# Designing a helical minibinder against succinate dehydrogenase

A shallow protein surface poses a chemical problem: a binder has to cover its greasy patches without burying nearby charges or leaving polar groups unpaired. The site here, on a sequence from Rhodobacterales succinate dehydrogenase, mixes small hydrophobic residues and charged side chains along helices and a loop. All structures and binding effects below are computed, and none is measured.

Target sequence: MRGAVLLSGALVLAACSPQTVADSVARRTARTVVLPVVEQYMPGPAAQGVTTCIIDNATAQELNALARDVGVRAGTTTVQNVMTVATRPETIRCLQTSGLPLLPAV

Starting binder, 78 residues: QWLYYYYYYQFRKAIQEIKSYREQLSKNLKKRLEEIKREGGGEEQRRRDRKELRRWLDLLRDLAEALAELAAAAAAAA

Backbone model:
């Protein structure tokens, strides 16, 4: 029985991995790319939620591709990547469960 | 020991990825500032430009914080 001896600080360091930090950063970075695209179709509060659904349902490869476009105005490739994720069944389910609008490109 | 090298490699990989985003954002921010300076614009356009720049500056801060977090975690593990 060792539950009472665990130190919160040591467990946090042992449980936190550099990949978790990198994944969080990639999501935040990709969000700055995706949000302006979504804002073209809907007001800010809805755009935030739709962007979250898109980010949550993108593959690691898709997130990294979006994050590499950071600071660039969305071109054709970036919009296509966003629409690919946005039309995915998992993303649509996220939007419907959250009461959020679908993107009109379909 | 191989566990130390594997863990060290994962930290290096994460740090390099974040530095890459920071470099890309910094480069594109410089380009955007030059565009804003050259084009000018009315009051509404300047407000939209400031909002966009604020968003990017906030992200730069987040990237710097993530790098500091990884550096602190690496030092604690050593």
């Amino acid at each position: 029985m060792r539950g009472a001896v665990l130190l919160s600080g040591a467990l946090v360091l042992a449980a936190c991995s550099p990949q978790t930090v990198a994944d969080s950063v990639a999501r935040r970075t990709a969000r700055t790319v995706v949000l302006p695209v979504v804002e073209q179709y809907m007001p800010g509060p809805a755009a935030q939620g739709v962007t979250t659904c898109i980010i949550d349902n993108a593959t690691a490869q898709e997130l990294n591709a979006l994050a590499r476009d950071v600071g660039v105005r969305a071109g054709t490739t970036t919009v296509q990547n966003v629409m690919t994720v946005a039309t995915r069944p998992e993303t649509i389910r996220c939007l419907q469960t959250s009461g959020l609008p679908l993107l009109p490109a379909v | 020991q191989w566990l130390y090298y594997y863990y060290y490699y994962q930290f290096r990989k994460a740090i390099q990825e974040i530095k890459s985003y920071r470099e890309q954002l910094s480069k594109n921010l410089k380009k955007r500032l030059e565009e804003i300076k050259r084009e000018g614009g009315g009051e509404e356009q300047r407000r939209r430009d400031r909002k966009e720049l604020r968003r990017w500056l906030d992200l730069l801060r987040d990237l710097a914080e993530a790098l500091a977090e990884l550096a602190a975690a690496a030092a604690a593990a050593a």

Two binder helices meet the site, with positions 10 to 39 on the first and 45 to 70 on the second. Each step modifies the best design so far. Residues belong to the binder unless marked as the target's.

## Step 1: F11Y, Q24I, R32Q

F11 rests on target P18, Q24 touches target V70, and R32 sits near the like-charged target R73. Given these changes, the variant is expected to bind better than the start, and all are kept.

Y11 stays on P18, I24 meets target R68 and V70, and Q32 contacts target V72. D49 also gains a salt bridge to target R73. Relief of charge repulsion plausibly helps, though no change is isolated.

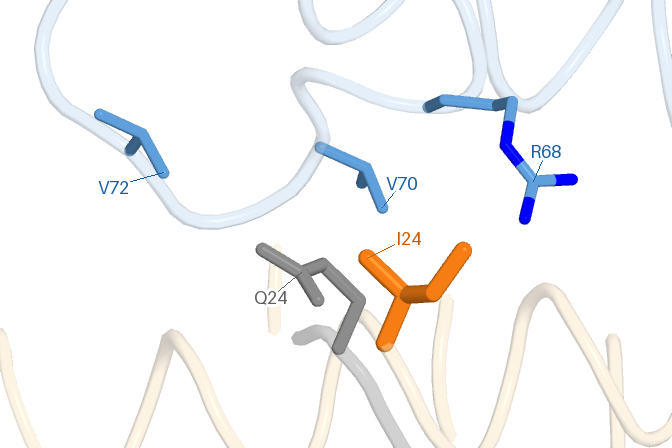
Q24I beside target R68, V70 and V72, with the old side chain gray, the new one orange and target residues blue. The close-ups each come from a single predicted structure, whose polar contacts are dashed; a bond that most other predictions lack is treated as absent in the text.

## Step 2: Y11L, I36E, W56S

Y11 covers target P18, I36 grazes target R73, and W56 lies against target G71 and V72. This variant should bind far less tightly than the best design so far.

No reliable pose emerges. Removing aromatic surface from separate parts of the interface may cost too much at once.

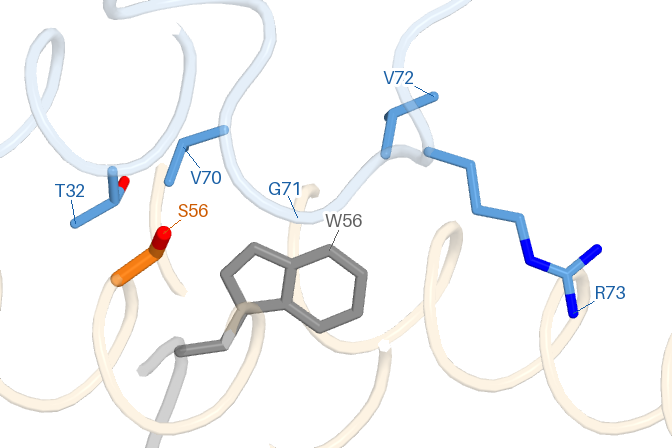
W56S, overlaid on the earlier design's pose, near target T32, G71 and V72.

## Step 3: K13L, E39Q, L59I

K13 brushes target Q19, E39 pairs with target R73, and L59 contacts target R28, T29 and T32. These changes are predicted to leave a much poorer binder.

L13 and Q39 make no lasting contact, and I59 keeps only target T32. The lost charge pair and the shorter reach of β-branched isoleucine are likely costs.

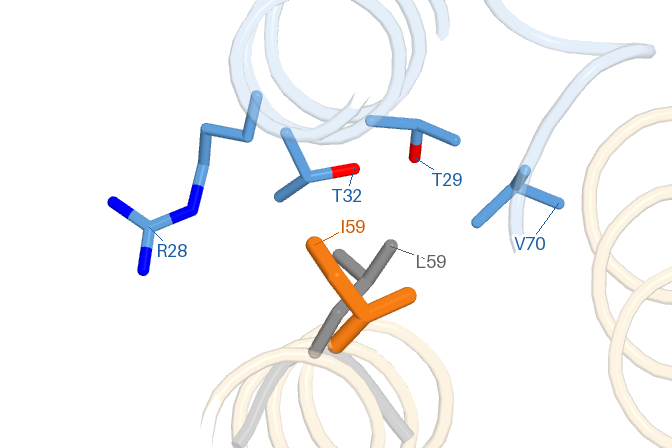
L59I beside target R28, T29 and T32.

## Step 4: Y11W, E69A, L70K

Y11 sits on target P18, E69 on target A14, and L70 on target P18 and V21. Were the binder to take on these changes, the predicted result would be a large loss of binding.

The complex becomes uncertain. Lysine brings charge to a hydrophobic patch, and tryptophan may crowd the same proline.

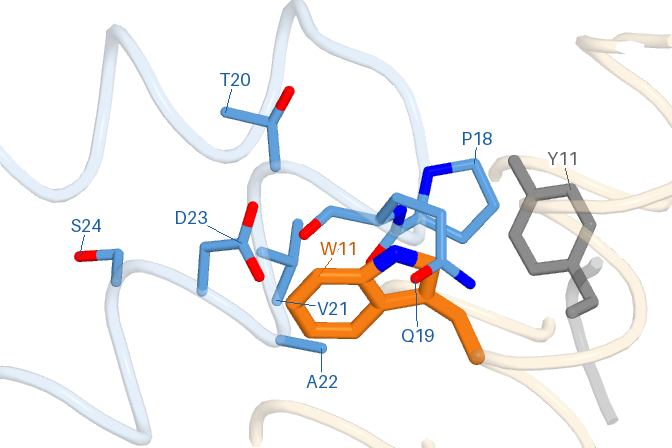
Y11W, overlaid on the earlier design's pose, near target P18, Q19 and A22.

## Step 5: N28D, Q32K, D49N

N28 hydrogen-bonds to the backbone of target V70, Q32 touches target V72, and D49 pairs with target R73. Following these changes, the target is expected to be bound far more weakly.

No dependable arrangement is found. Adding a cation and removing an anion near target R73 probably hurts, and aspartate lacks asparagine's hydrogen-bond donor.

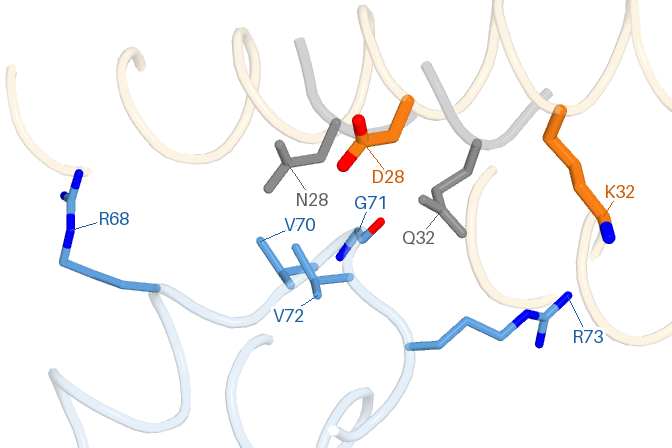
N28D and Q32K beside target V70, G71, V72 and R73.

## Step 6: Q10V, Q32I, E69W

Q10 hydrogen-bonds to target Q19, Q32 meets target V72, and E69 touches target A14. The variant is computed to lower affinity.

V10 contacts target P18 and Q19, I32 moves to target G71, and W69 reaches target L13, C16 and V21. The added hydrophobic contact apparently fails to offset losing Q10's hydrogen bond and R55's contact with target L35.

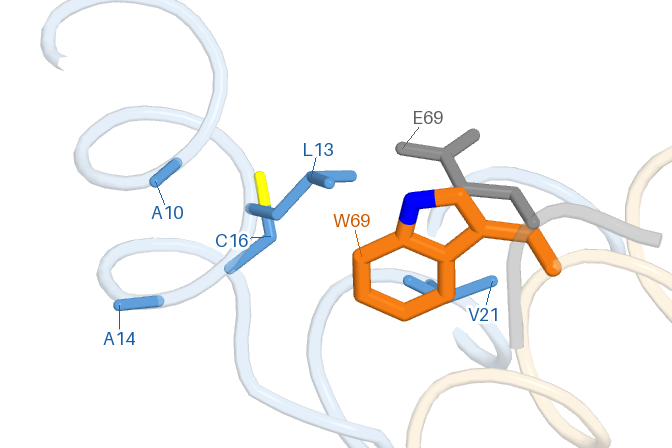
E69W beside target L13, A14, C16 and V21.

## Step 7: L25Y, L29V, Q32H

L25 rests on target V70, L29 skims target G71, and Q32 touches target V72. Given these changes, the variant is expected to fall far short of the best design so far.

Its placement is unresolved. Rings at 25 and 32 may be too bulky against this loop.

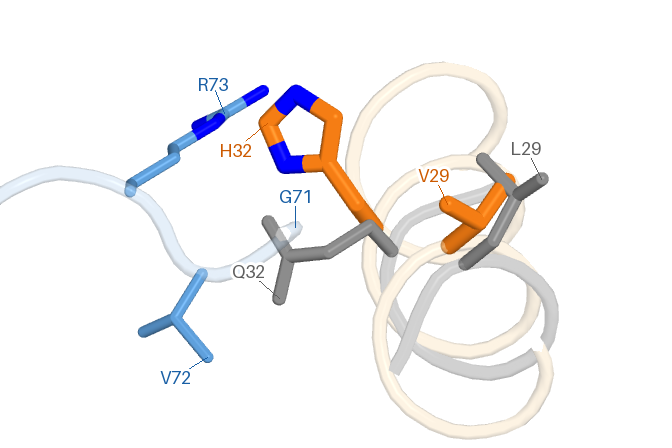
Q32H and L29V beside target G71, V72 and R73.

## Step 8: I18L, L29T, R55E

I18 contacts target V25, and L29 lightly meets target G71. R55 lies along target L35 and pairs with target E39. This variant should bind much less tightly.

The model finds no convincing pose. Reversing the charge at 55 would replace attraction to target E39 with repulsion.

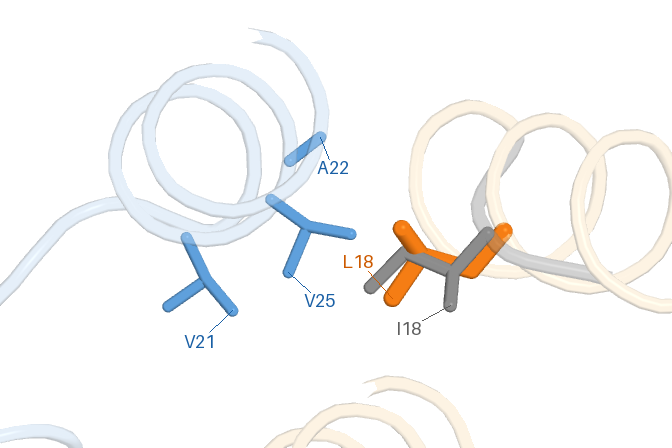
I18L beside target V21, A22 and V25.

## Step 9: A14L, L59Q, L63Y

A14 touches target P18, L59 spans target R28, T29 and T32, and L63 grazes target V25 and T29. These changes are predicted to make a far poorer binder.

L14 meets target V21, Q59 keeps only target T32, and Y63 hydrogen-bonds to target T29. The binder shifts, losing Q10's hydrogen bond and Y11's proline contact. The larger side chains may push it out of register.

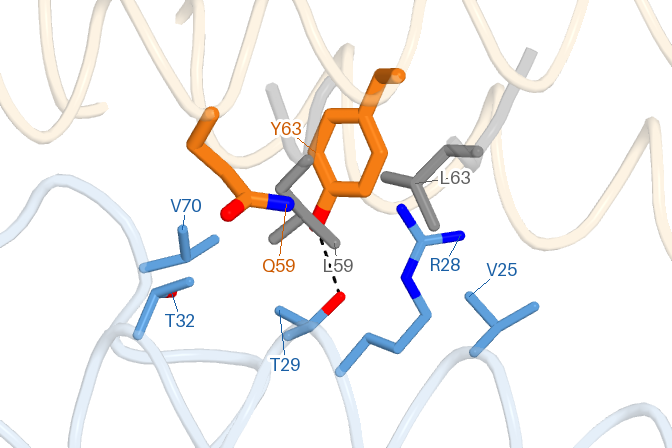
L59Q and L63Y beside target V25, R28, T29 and T32.

## Step 10: Q10T, E17W, N28T

Q10 and N28 hydrogen-bond to target Q19 and the target V70 backbone, respectively. E17 skirts target A22, A26 and N64. Were these changes adopted, predicted binding would drop sharply.

No pose is trustworthy. Threonine may be too short to replace either amide.

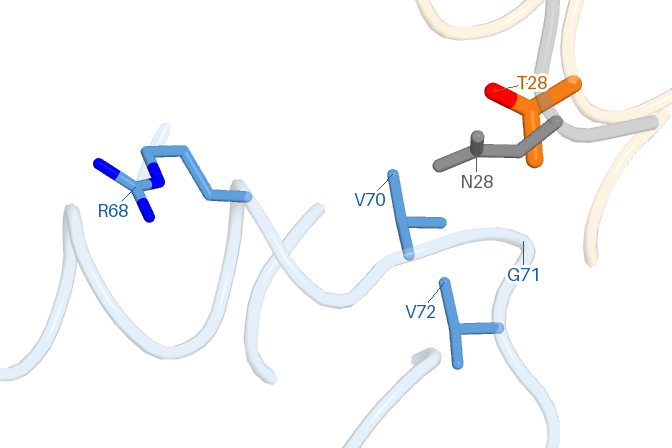
N28T beside target V70, G71 and V72.

## Step 11: E17N, L25F, R55K

E17 lies at the edge of target A22, A26 and N64, L25 on target V70, and R55 against target L35 and E39. Following these changes, modelled binding is much worse.

The binder has no settled position. A ring at 25 is again suspect, and lysine may not reproduce arginine's contacts despite sharing its charge.

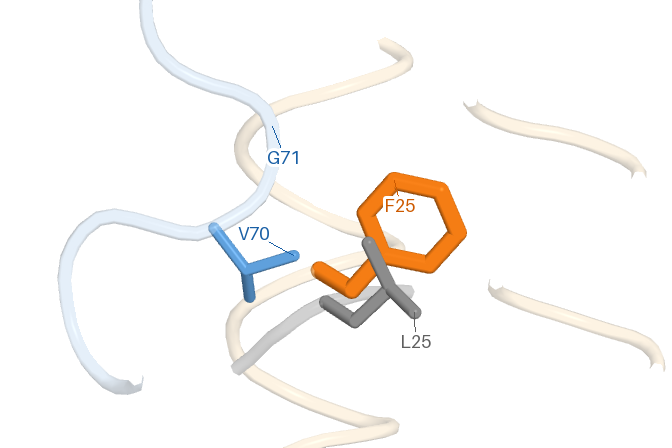
L25F beside target V70 and G71.

## Step 12: I24Y, I36L, Q45K

I24 contacts target R68 and V70, while I36 and Q45 only brush target R73. The variant is predicted to lower affinity greatly.

The docking is uncertain. K45 would add positive charge near target R73, and Y24 may crowd the loop.

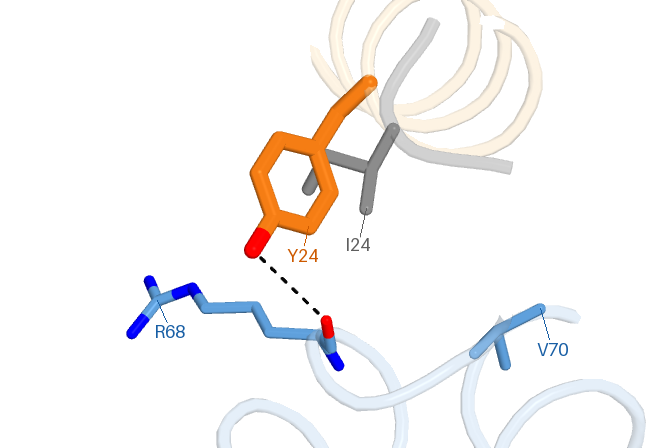
I24Y beside target R68 and V70.

## Step 13: Y21L, Q32N, E52N

Y21 covers target V25, A26, T29 and A67 and hydrogen-bonds to target N64. Q32 touches target V72, and E52 touches target P36. Given these changes, the variant is expected to roughly equal the best design so far, which stays in place.

L21 keeps only target T29, and N52 stays on target P36. New hydrogen bonds, from N32 to the target G71 backbone and from W56 to target T32, may compensate.

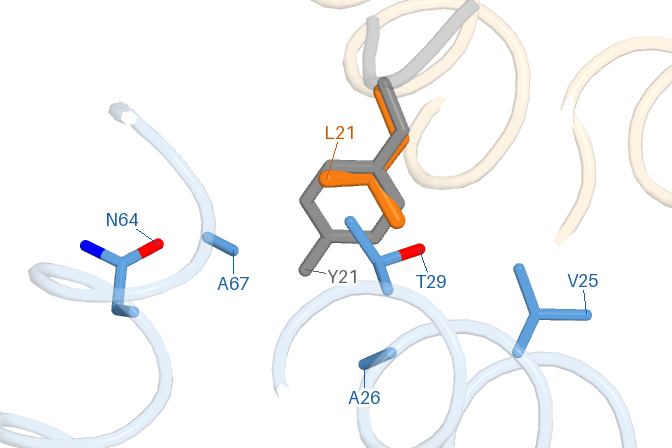
Y21L beside target V25, A26, T29, N64 and A67.

## Step 14: S20G, K31E, W56E

S20 grazes target R68, K31 has no persistent target contact, and W56 rests on target G71 and V72. This variant should bind far less tightly.

No credible pose results, and the contacts do not identify the cause. Glycine may destabilize the first helix.

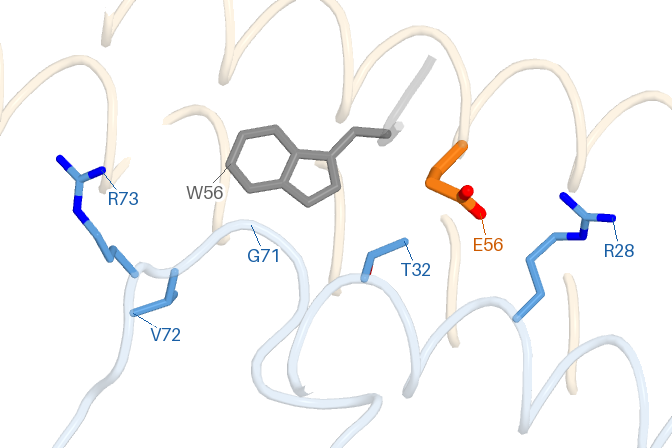
W56E beside target T32, G71, V72 and R73.

## Step 15: I18N, E39A, D49S

I18 sits on target V25, while E39 and D49 pair with target R73. These changes are predicted to leave a much weaker binder.

The pose is unreliable. Target R73 loses its acidic partners and target V25 faces a polar group, both plausible penalties.

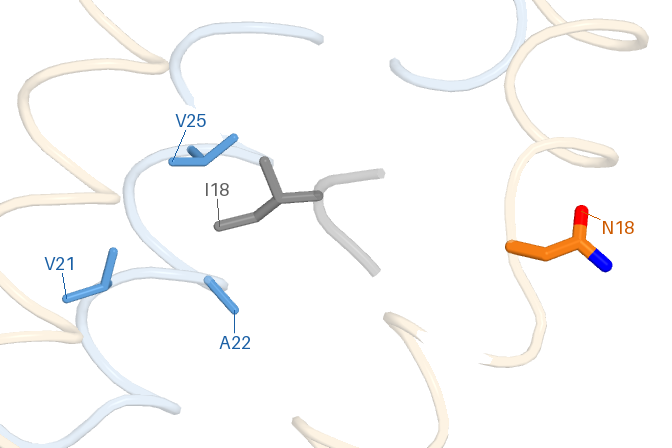
I18N, overlaid on the earlier design's pose, near target V21, A22 and V25.

## Step 16: A14R, I24L, K51E

A14 meets target P18, I24 meets target R68 and V70, and K51 pairs with target E39. Were the binder to take on these changes, a large loss of binding would be expected.

No clear complex emerges. Arginine may not fit alanine's space, and E51 would repel target E39.

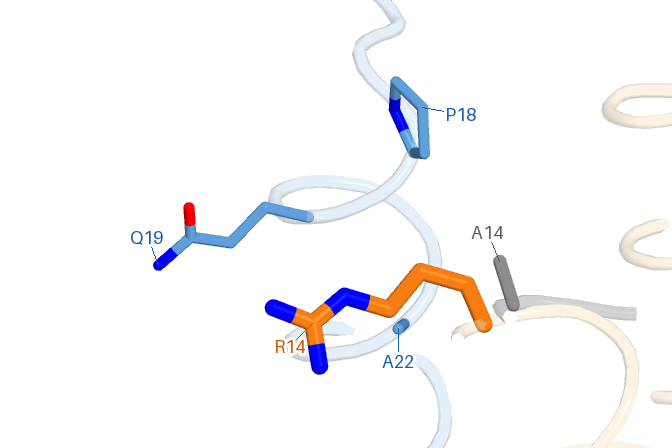
A14R beside target P18, Q19 and A22.

## Step 17: E52L, W56E, D62E

E52 touches target P36, W56 lies on target G71 and V72, and D62 pairs with target R28. Following these changes, the target is predicted to be bound better, and all are kept.

L52 and E56 make only glancing contacts, E62 retains the salt bridge, and Q32 gains a hydrogen bond to the target G71 backbone. The contacts only partly explain the gain. W56E also appears in step 14, so that loss probably reflects its companion changes or their combination with it.

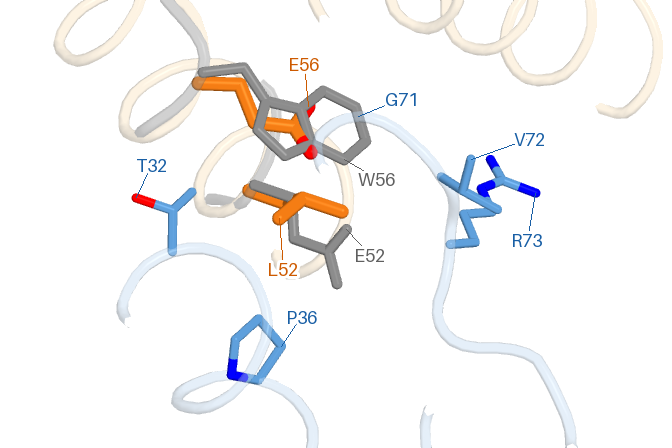
W56E and E52L beside target T32, P36, G71, V72 and R73.

## The resulting design

The best design overall combines steps 1 and 17. It has a confidently modelled interface and is predicted to bind far better than the start.

Final sequence: QWLYYYYYYQYRKAIQEIKSYREILSKNLKKQLEEIKREGGGEEQRRRDRKLLRRELDLLRELAEALAELAAAAAAAA

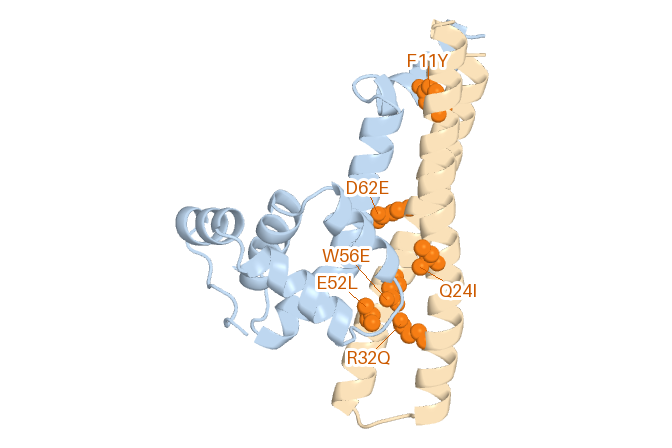
The final complex, with the target pale blue, the binder pale orange and side chains differing from the start as orange spheres.

## What this target wants

Because changes come in groups, individual preferences remain inferences. The predictions favor complementary charges: acids at 39 and 49 for target R73, an acid at 62 for target R28, and K51 and R55 for target E39.

They also favor close-fitting nonpolar contacts: Y11, a small A14 and L70 around target P18, I18 on target V25, I24 and L25 by target R68 and V70, and L59 across target R28, T29 and T32. Neutral amides at 10, 28 and 32 supply hydrogen bonds to target Q19 and the loop backbone. Y21 makes broad contact but can give way to leucine in the right company, and position 56 need not be aromatic.

The predictions argue against cations near target R73, acids facing target E39, extra bulk at 14, rings at 24 or 25, and polar or charged replacements at 18, 59 or 70.